How does a small protein hold on to a surface where the edge of a β-strand lies among oily and charged side chains? It has to satisfy backbone hydrogen bonds and cover nonpolar groups without stranding polar ones. Our target is 1-aminocyclopropane-1-carboxylate deaminase from Cytophagaceae, and the binder is a 76-residue miniprotein. All structures and binding effects here are computed, not measured.

Target sequence: MFDPLWNEQNIRIFFKRDDLIHPTVSGNKWRKLKEYIRIAQDNPKKGIISFGGAYSNHLYALAYVGQMLPISCIGLIRGEELDSESNPYLSQMKAMGMELRFIDRENYRRKNIPDQFDLNDYWIIPEGGYSSQGIDGMKALVDEIQQFLAPDFLISAVGTGTTILGLAKYSNVNTLGVLCLNNEKEIEEHQHELRLDLPKLHLTKDYIFGKYASRPTELIEFCETFENQHNIPIEPTYTGKMMYGVYDLLKKKYFPEGSTLVCIHTGGIK

Starting binder: MKRATFELIMFFDPDLTREEKRALVEEVFDEIEAAAEASGAEPSISARARFSEDGGFPLHLTISFPFDLDEEIRRL

Modelled complex:
Amino acid sequence: MFDPLWNEQNIRIFFKRDDLIHPTVSGNKWRKLKEYIRIAQDNPKKGIISFGGAYSNHLYALAYVGQMLPISCIGLIRGEELDSESNPYLSQMKAMGMELRFIDRENYRRKNIPDQFDLNDYWIIPEGGYSSQGIDGMKALVDEIQQFLAPDFLISAVGTGTTILGLAKYSNVNTLGVLCLNNEKEIEEHQHELRLDLPKLHLTKDYIFGKYASRPTELIEFCETFENQHNIPIEPTYTGKMMYGVYDLLKKKYFPEGSTLVCIHTGGIK
Amino acid sequence: MKRATFELIMFFDPDLTREEKRALVEEVFDEIEAAAEASGAEPSISARARFSEDGGFPLHLTISFPFDLDEEIRRL
Repeated sequence: MFDPLWNEQNIRIFFKRDDLIHPTVSGNKWRKLKEYIRIAQDNPKKGIISFGGAYSNHLYALAYVGQMLPISCIGLIRGEELDSESNPYLSQMKAMGMELRFIDRENYRRKNIPDQFDLNDYWIIPEGGYSSQGIDGMKALVDEIQQFLAPDFLISAVGTGTTILGLAKYSNVNTLGVLCLNNEKEIEEHQHELRLDLPKLHLTKDYIFGKYASRPTELIEFCETFENQHNIPIEPTYTGKMMYGVYDLLKKKYFPEGSTLVCIHTGGIK
Repeated sequence: MKRATFELIMFFDPDLTREEKRALVEEVFDEIEAAAEASGAEPSISARARFSEDGGFPLHLTISFPFDLDEEIRRL
């Protein structure tokens, strides 16, 4: 992994360890939820309804927040065959006070809310918090970084694009999104729908490791070597692709000499 | 309770002496302290430096801030 050739570039790589802000709640899930919760607190209703699968980190974070405030939270779970004892995530969410409703996959896909809930009485958070509120939640992340550093690049793995769009919106520096799936067009469409003019946003699809460019053994070995060398855990779905891409771009001298890079570590798949 | 929010990986020119590497590390400390003073923040900084004969080994600099998720939630 270490390569003497790019050592001469005098490049500094910082990790922003958002994976460490809480033992169980992912940092990026909190940042995406915060603005919704603020709205719900400012305008109380009976509670909050949101959606997720059986292992949803989004719903887990919502349940944790709902317990703390408190706010009544209802989780609509994909899978009518499931119950609250089907796995530890579901049982823990119930123990935190979340009301779990298990719905069939057709109603879930349509985001149909059971008739017993009057929609005027509840705030609805979209699955995963994917929205302009989620993008705006990244301002705090940018502020936390720029309080102490003047980076030349902010770098993030890209799933839905919420994080990278927020970094680009709120920073005034180059932002590099390393795509983990082939969704560049969807991200561009979302950017245009939100009327975001982001001239310093850069996306690369060269490190997806997908069906037509897959090198999964190489990526797995990279992640293991990286963690052994740096004691920073990365995994092959998101953070591993990001760092593989960063190291490959270092070899290609993509970054100006003397650059300061900040890589966002949002955590991994549990 | 302190929370680590940054970890640094630095790559050094292999021809740098140990003293030159130390000077670059001190520049990073000075940069962070100046930014903290300008922003009014009070970071906690700890560092472990390992230098290899290859000239490139990660510096483990941990910059911690007071951050408590439970407190952030309660402020809402």

At the start, the binder's first strand pairs with the target strand running from I13 to R17. Its first helix covers target F148, and its second lies against target W30 and Y64. Each round mutates the baseline, meaning the best binder so far.

Round 1 makes F65Y in the third strand, and the modelled interface improves. The phenylalanine rested against target F148. Tyrosine keeps that contact and adds hydrogen bonds to target K16 and E144, so its hydroxyl probably suits this border between oily and charged surface. F65Y joins the baseline.

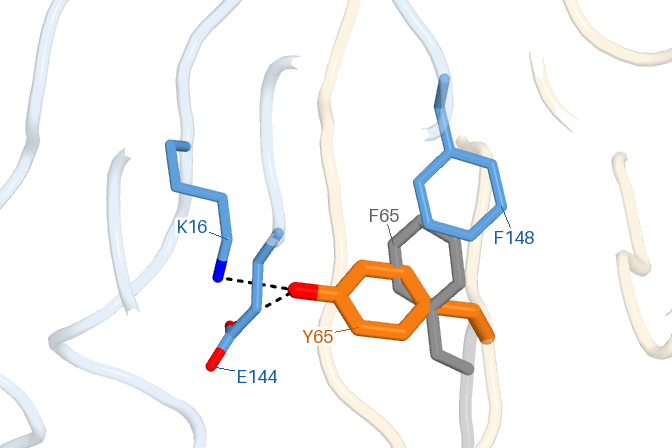
F65Y beside target K16, E144 and F148, with the old side chain gray, the new one orange and the target blue. The close-ups each come from a single predicted structure, whose polar contacts are dashed; some don't hold up in repeat predictions, and the text doesn't count them.

With L8V+L69Q+E72Y+I73T, round 2 is expected to give a much weaker binder. In the second helix, L69 and I73 covered the hydrophobic patch around target W30, and their polar replacements make no lasting contact. Y72 still meets W30 but forfeits the salt bridge to target K34, while V8 retains only target F14. Uncovering the patch is a plausible cause, though no mutation is isolated.

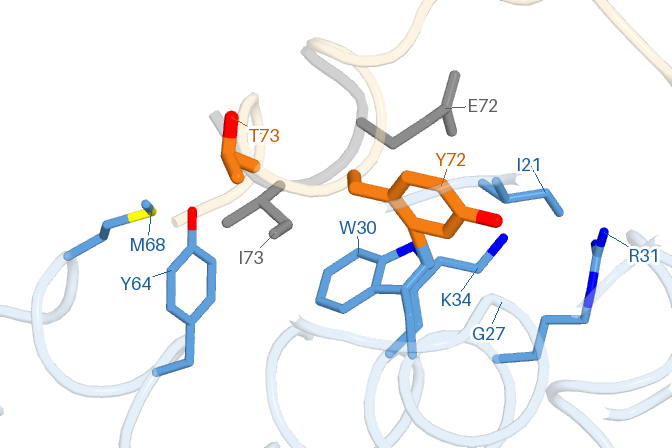
E72Y and I73T near target W30, K34, Y64 and M68.

Round 3, A35E+P58I, leaves the modelled interface about as good as before. In the first helix, E35 preserves alanine's contact with target F148 and reaches L149, while I58 in the third strand only grazes target H230, which proline leaned on. Neither is kept.

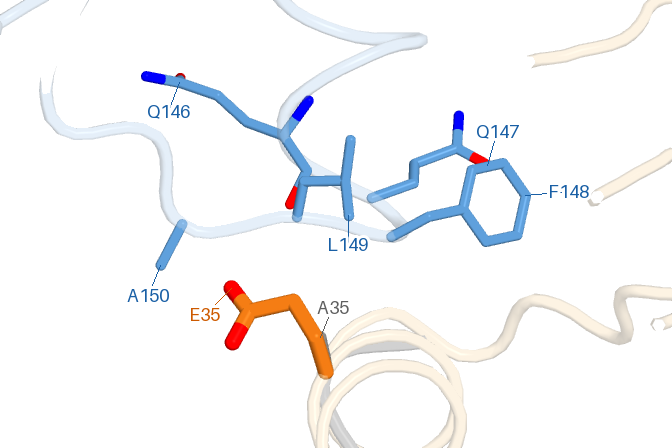
A35E near target Q147, F148 and L149.

T5I+I32A follows in round 4, and the modelled interface deteriorates. I5 keeps the backbone bond to target R17 and adds side-chain contact. In the first helix, however, alanine hardly reaches target F148, whereas I32 touched both F148 and L149. That lost bulk is the likelier cause.

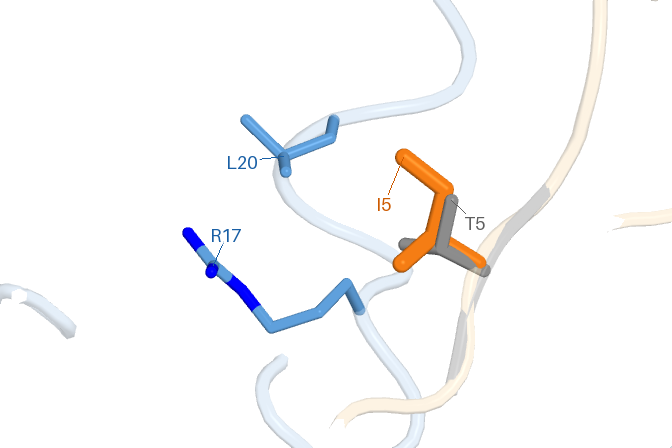
T5I beside target R17 and L20.

Round 5 tests F11Y in the first strand, with no appreciable change in predicted binding. The ring stays against target W6 and gains hydrogen bonds to target H230 and Y247, but contacts with target N7 go. New bonds may only repay the cost of taking a hydroxyl out of water. F11 stays.

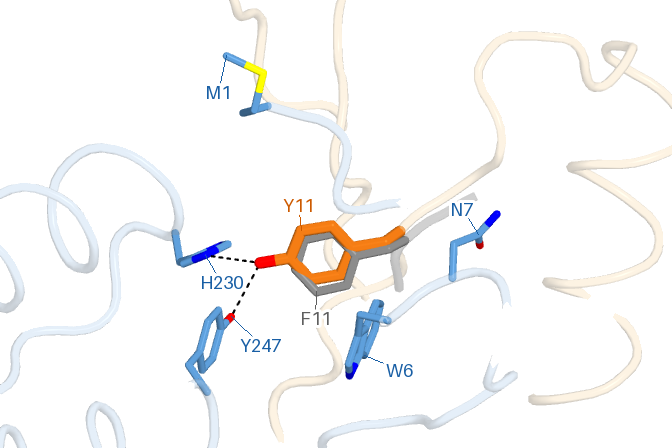
F11Y among target W6, N7, H230 and Y247.

In round 6, I9T+L76F, the modelled interface deteriorates sharply. The terminal F76 adds contacts with target K34 and Q41. But T9 loses isoleucine's hold on target F15, F226 and H230, and the pose shifts, with its backbone now bonding to target F15 instead of I13. I9 may help fix the register of the paired strands.

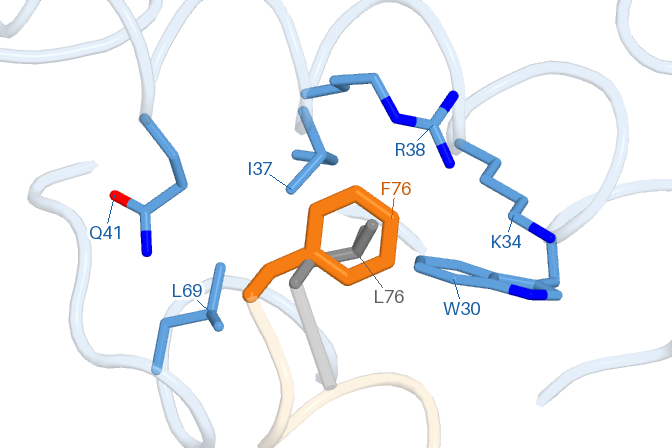
L76F near target W30, K34, I37, R38 and Q41.

Round 7 brings F6Y+R50N and is expected to yield a weaker binder. Y6 occupies the same site among target K16, I145, F148 and L149, adding hydrogen bonds to the backbone of target E144 and I145. In the second strand, N50 loses arginine's faint contacts near target H230. The contacts do not clearly explain the decline.

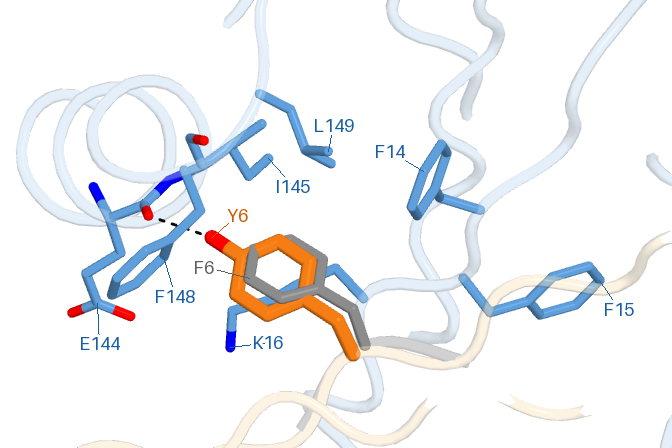
F6Y among target K16, E144, I145, F148 and L149.

T5I+E7N+L8G+F12L, in round 8, is expected to be a stronger binder. I5 again lies along target R17, and N7 replaces glutamate's salt bridge to that arginine with a hydrogen bond. G8 gives up most of leucine's contact around target F14, and loop residue L12 loses a backbone bond to target N7. Meanwhile, binder L61 and I63 reach target F14 and F148, perhaps because glycine lets the sheet settle closer. No single mutation can be credited, and all four enter the baseline.

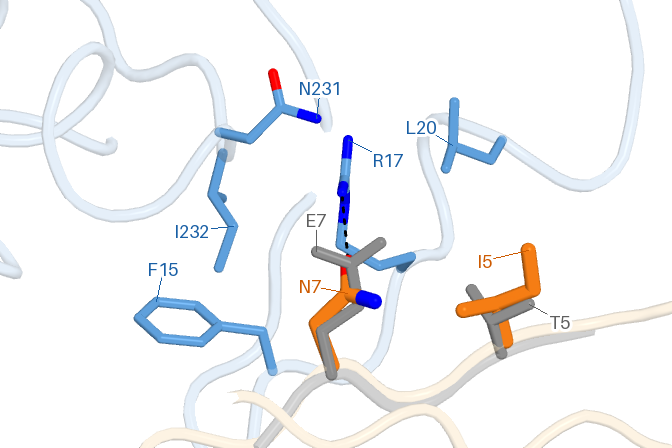
E7N and T5I near target F15, R17 and I232.

Predicted binding holds level in round 9 with F6M+F57M. Methionine keeps the contacts of F6 and adds target F15, suggesting that a flexible hydrophobic chain can stand in for the ring. Loop position 57 has no stable contact either way. The baseline is unchanged.

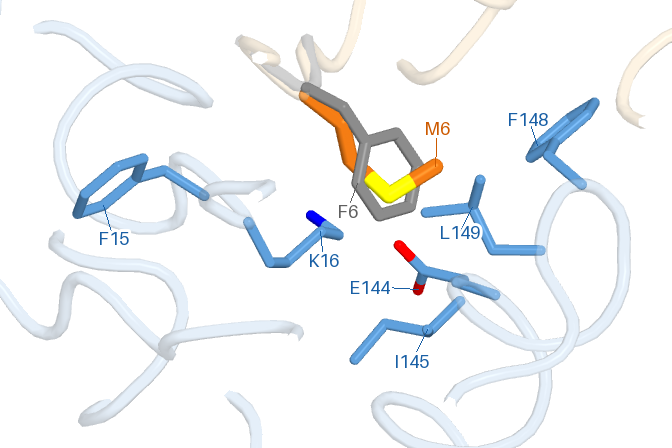
F6M among target F15, K16, I145, F148 and L149.

The modelled interface deteriorates with round 10's L12N+S39V. N12 restores the backbone bond to target N7. In the first helix, valine still touches target Q147 but cannot make serine's hydrogen bond to its backbone, and binder P43 and I63 slip off target F148. The serine may help seat this helix.

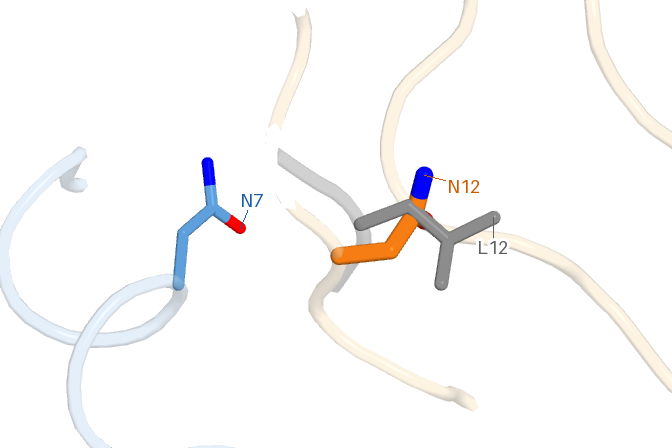
L12N beside target N7.

Round 11 combines A36R+S39P+R50M+L69F, and a weaker binder is expected. F69 extends leucine's contacts to target I21 and Y64, and M50 loses only a marginal contact. However, A36 and S39 both hydrogen-bonded to target Q147, whereas R36 only brushes it and P39 loses touch. A bulky arginine and a helix-breaking proline plausibly disturb the close fit over target F148.

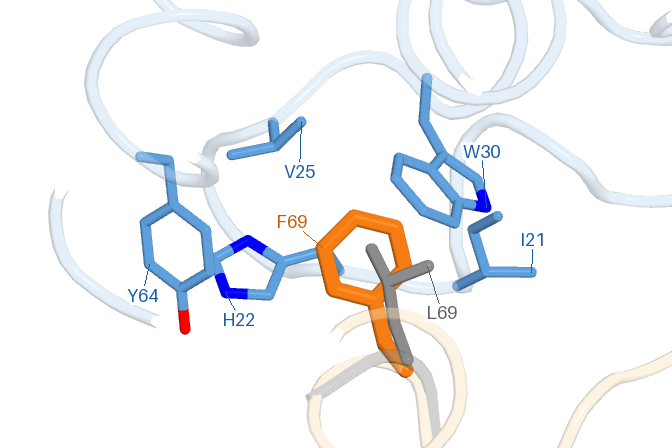
L69F among target I21, H22, V25, W30 and Y64.

Round 12 introduces D15S+S52L, both in loops, and the modelled interface improves. Neither original residue had a persistent target contact, and S15 has none either. L52 now rests against target Q229, while nearby binder D54 gains hydrogen bonds to Q229 and the backbone of target M1 and F2. Leucine may steady this loop, though it is not tested alone. Both mutations are carried forward.

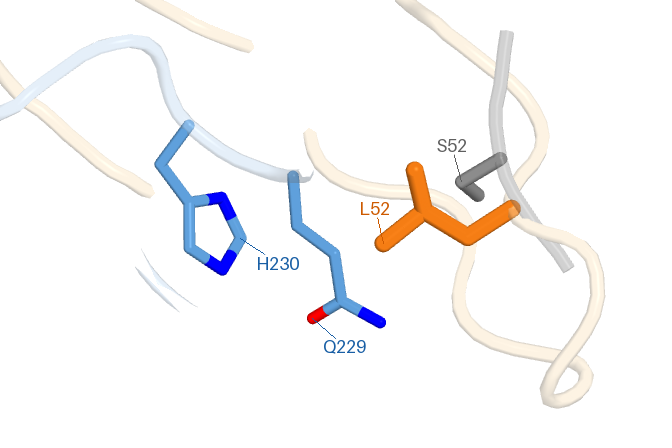
S52L beside target Q229 and H230.

For E27L+A36F+Y65Q+L76V in round 13, the expectation is a far weaker binder. Q65 loses tyrosine's hydrogen bonds to target K16 and E144 and most of its contact with F148. F36 touches target F148 but drops the backbone bond to Q147. V76 stays by target W30 without the bond to Q41, and L27 loses a slight contact with target R12. Given round 1, losing the tyrosine probably contributes.

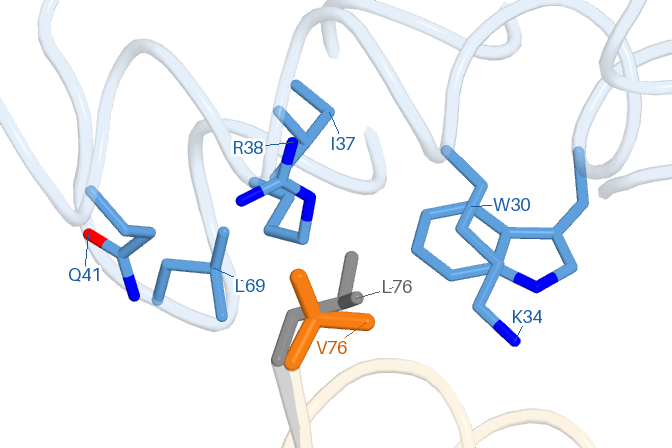
L76V near target W30, K34, I37 and R38.

L76A alone, in round 14, leaves the modelled interface roughly level. Alanine retains target W30 but gives up K34, I37 and Q41. These terminal contacts therefore seem dispensable, which points to the other mutations in round 13. The baseline keeps L76.

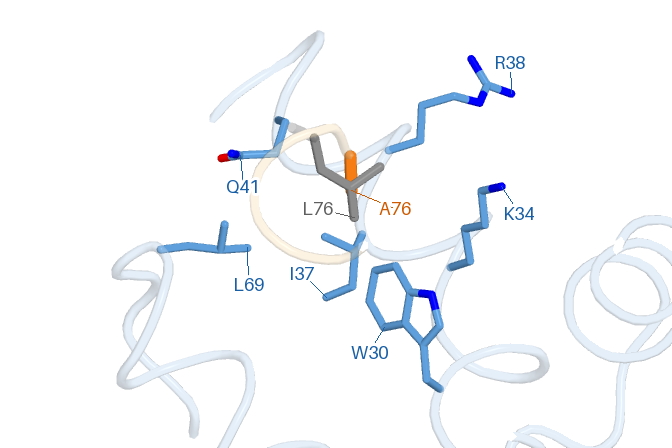
L76A near target W30, K34, I37 and Q41.

Round 15 makes D13P+I32Y+L69S+E72F, and the modelled interface deteriorates greatly. Loop residue 13 moves from target N7 to W6, and residue 32 from target F14 to F148. F72 gains a firmer contact with target W30, but S69 abandons leucine's site at target H22, V25 and W30. The pose shifts and the strand pairing slips. As in round 2, a polar residue at 69 accompanies a large loss, although the blame may be shared.

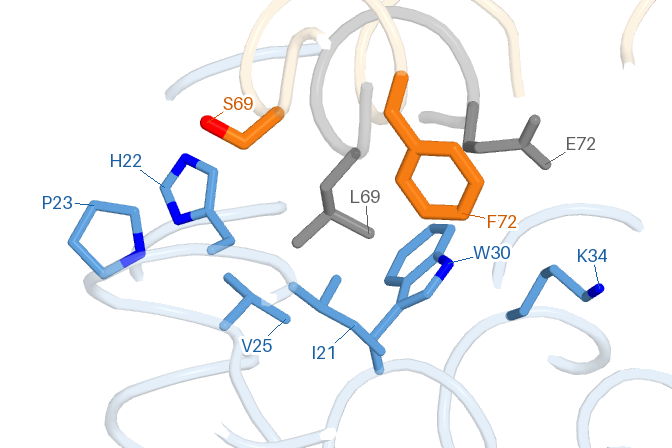
L69S and E72F near target H22, V25, W30 and K34.

The best design comes from round 12 and carries T5I+E7N+L8G+F12L+D15S+S52L+F65Y. Its interface is confidently modelled, and it is expected to be a much stronger binder than the starting protein.

Final binder: MKRAIFNGIMFLDPSLTREEKRALVEEVFDEIEAAAEASGAEPSISARARFLEDGGFPLHLTISYPFDLDEEIRRL

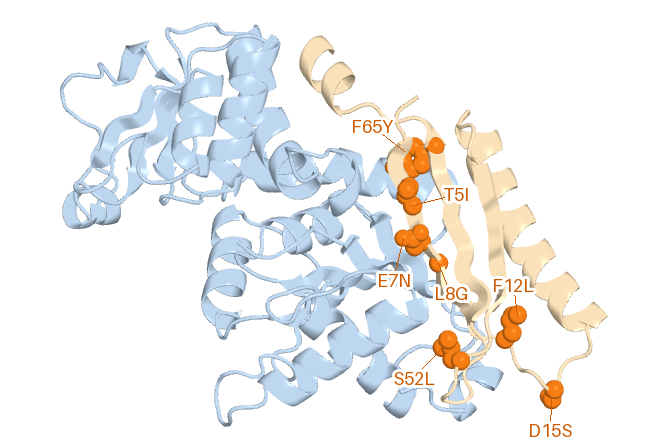
The final complex, with the target pale blue, the binder pale orange and side chains that differ from the start as orange spheres.

What does this target want? The predictions favor a strand paired through binder positions 5, 7 and 9, with hydrophobic side chains at 6 and 9. Around target F148, they favor isoleucine at 32, a small alanine at 36, a hydrogen-bonding serine at 39 and, on the most direct evidence, tyrosine at 65 to reach target K16 and E144. They also favor hydrophobic residues at binder 69 and 73 over target W30, and probably leucine at 52 beside target Q229. Binder positions 11, 35 and 76 accept some variation.

The predictions argue against polar replacements at binder 9, 69 and 73, and against bulk at 36 or proline at 39, although these lessons come from combined mutations. Nor do they reward every added hydrogen bond, so each must be weighed against what the rest of the interface gives up.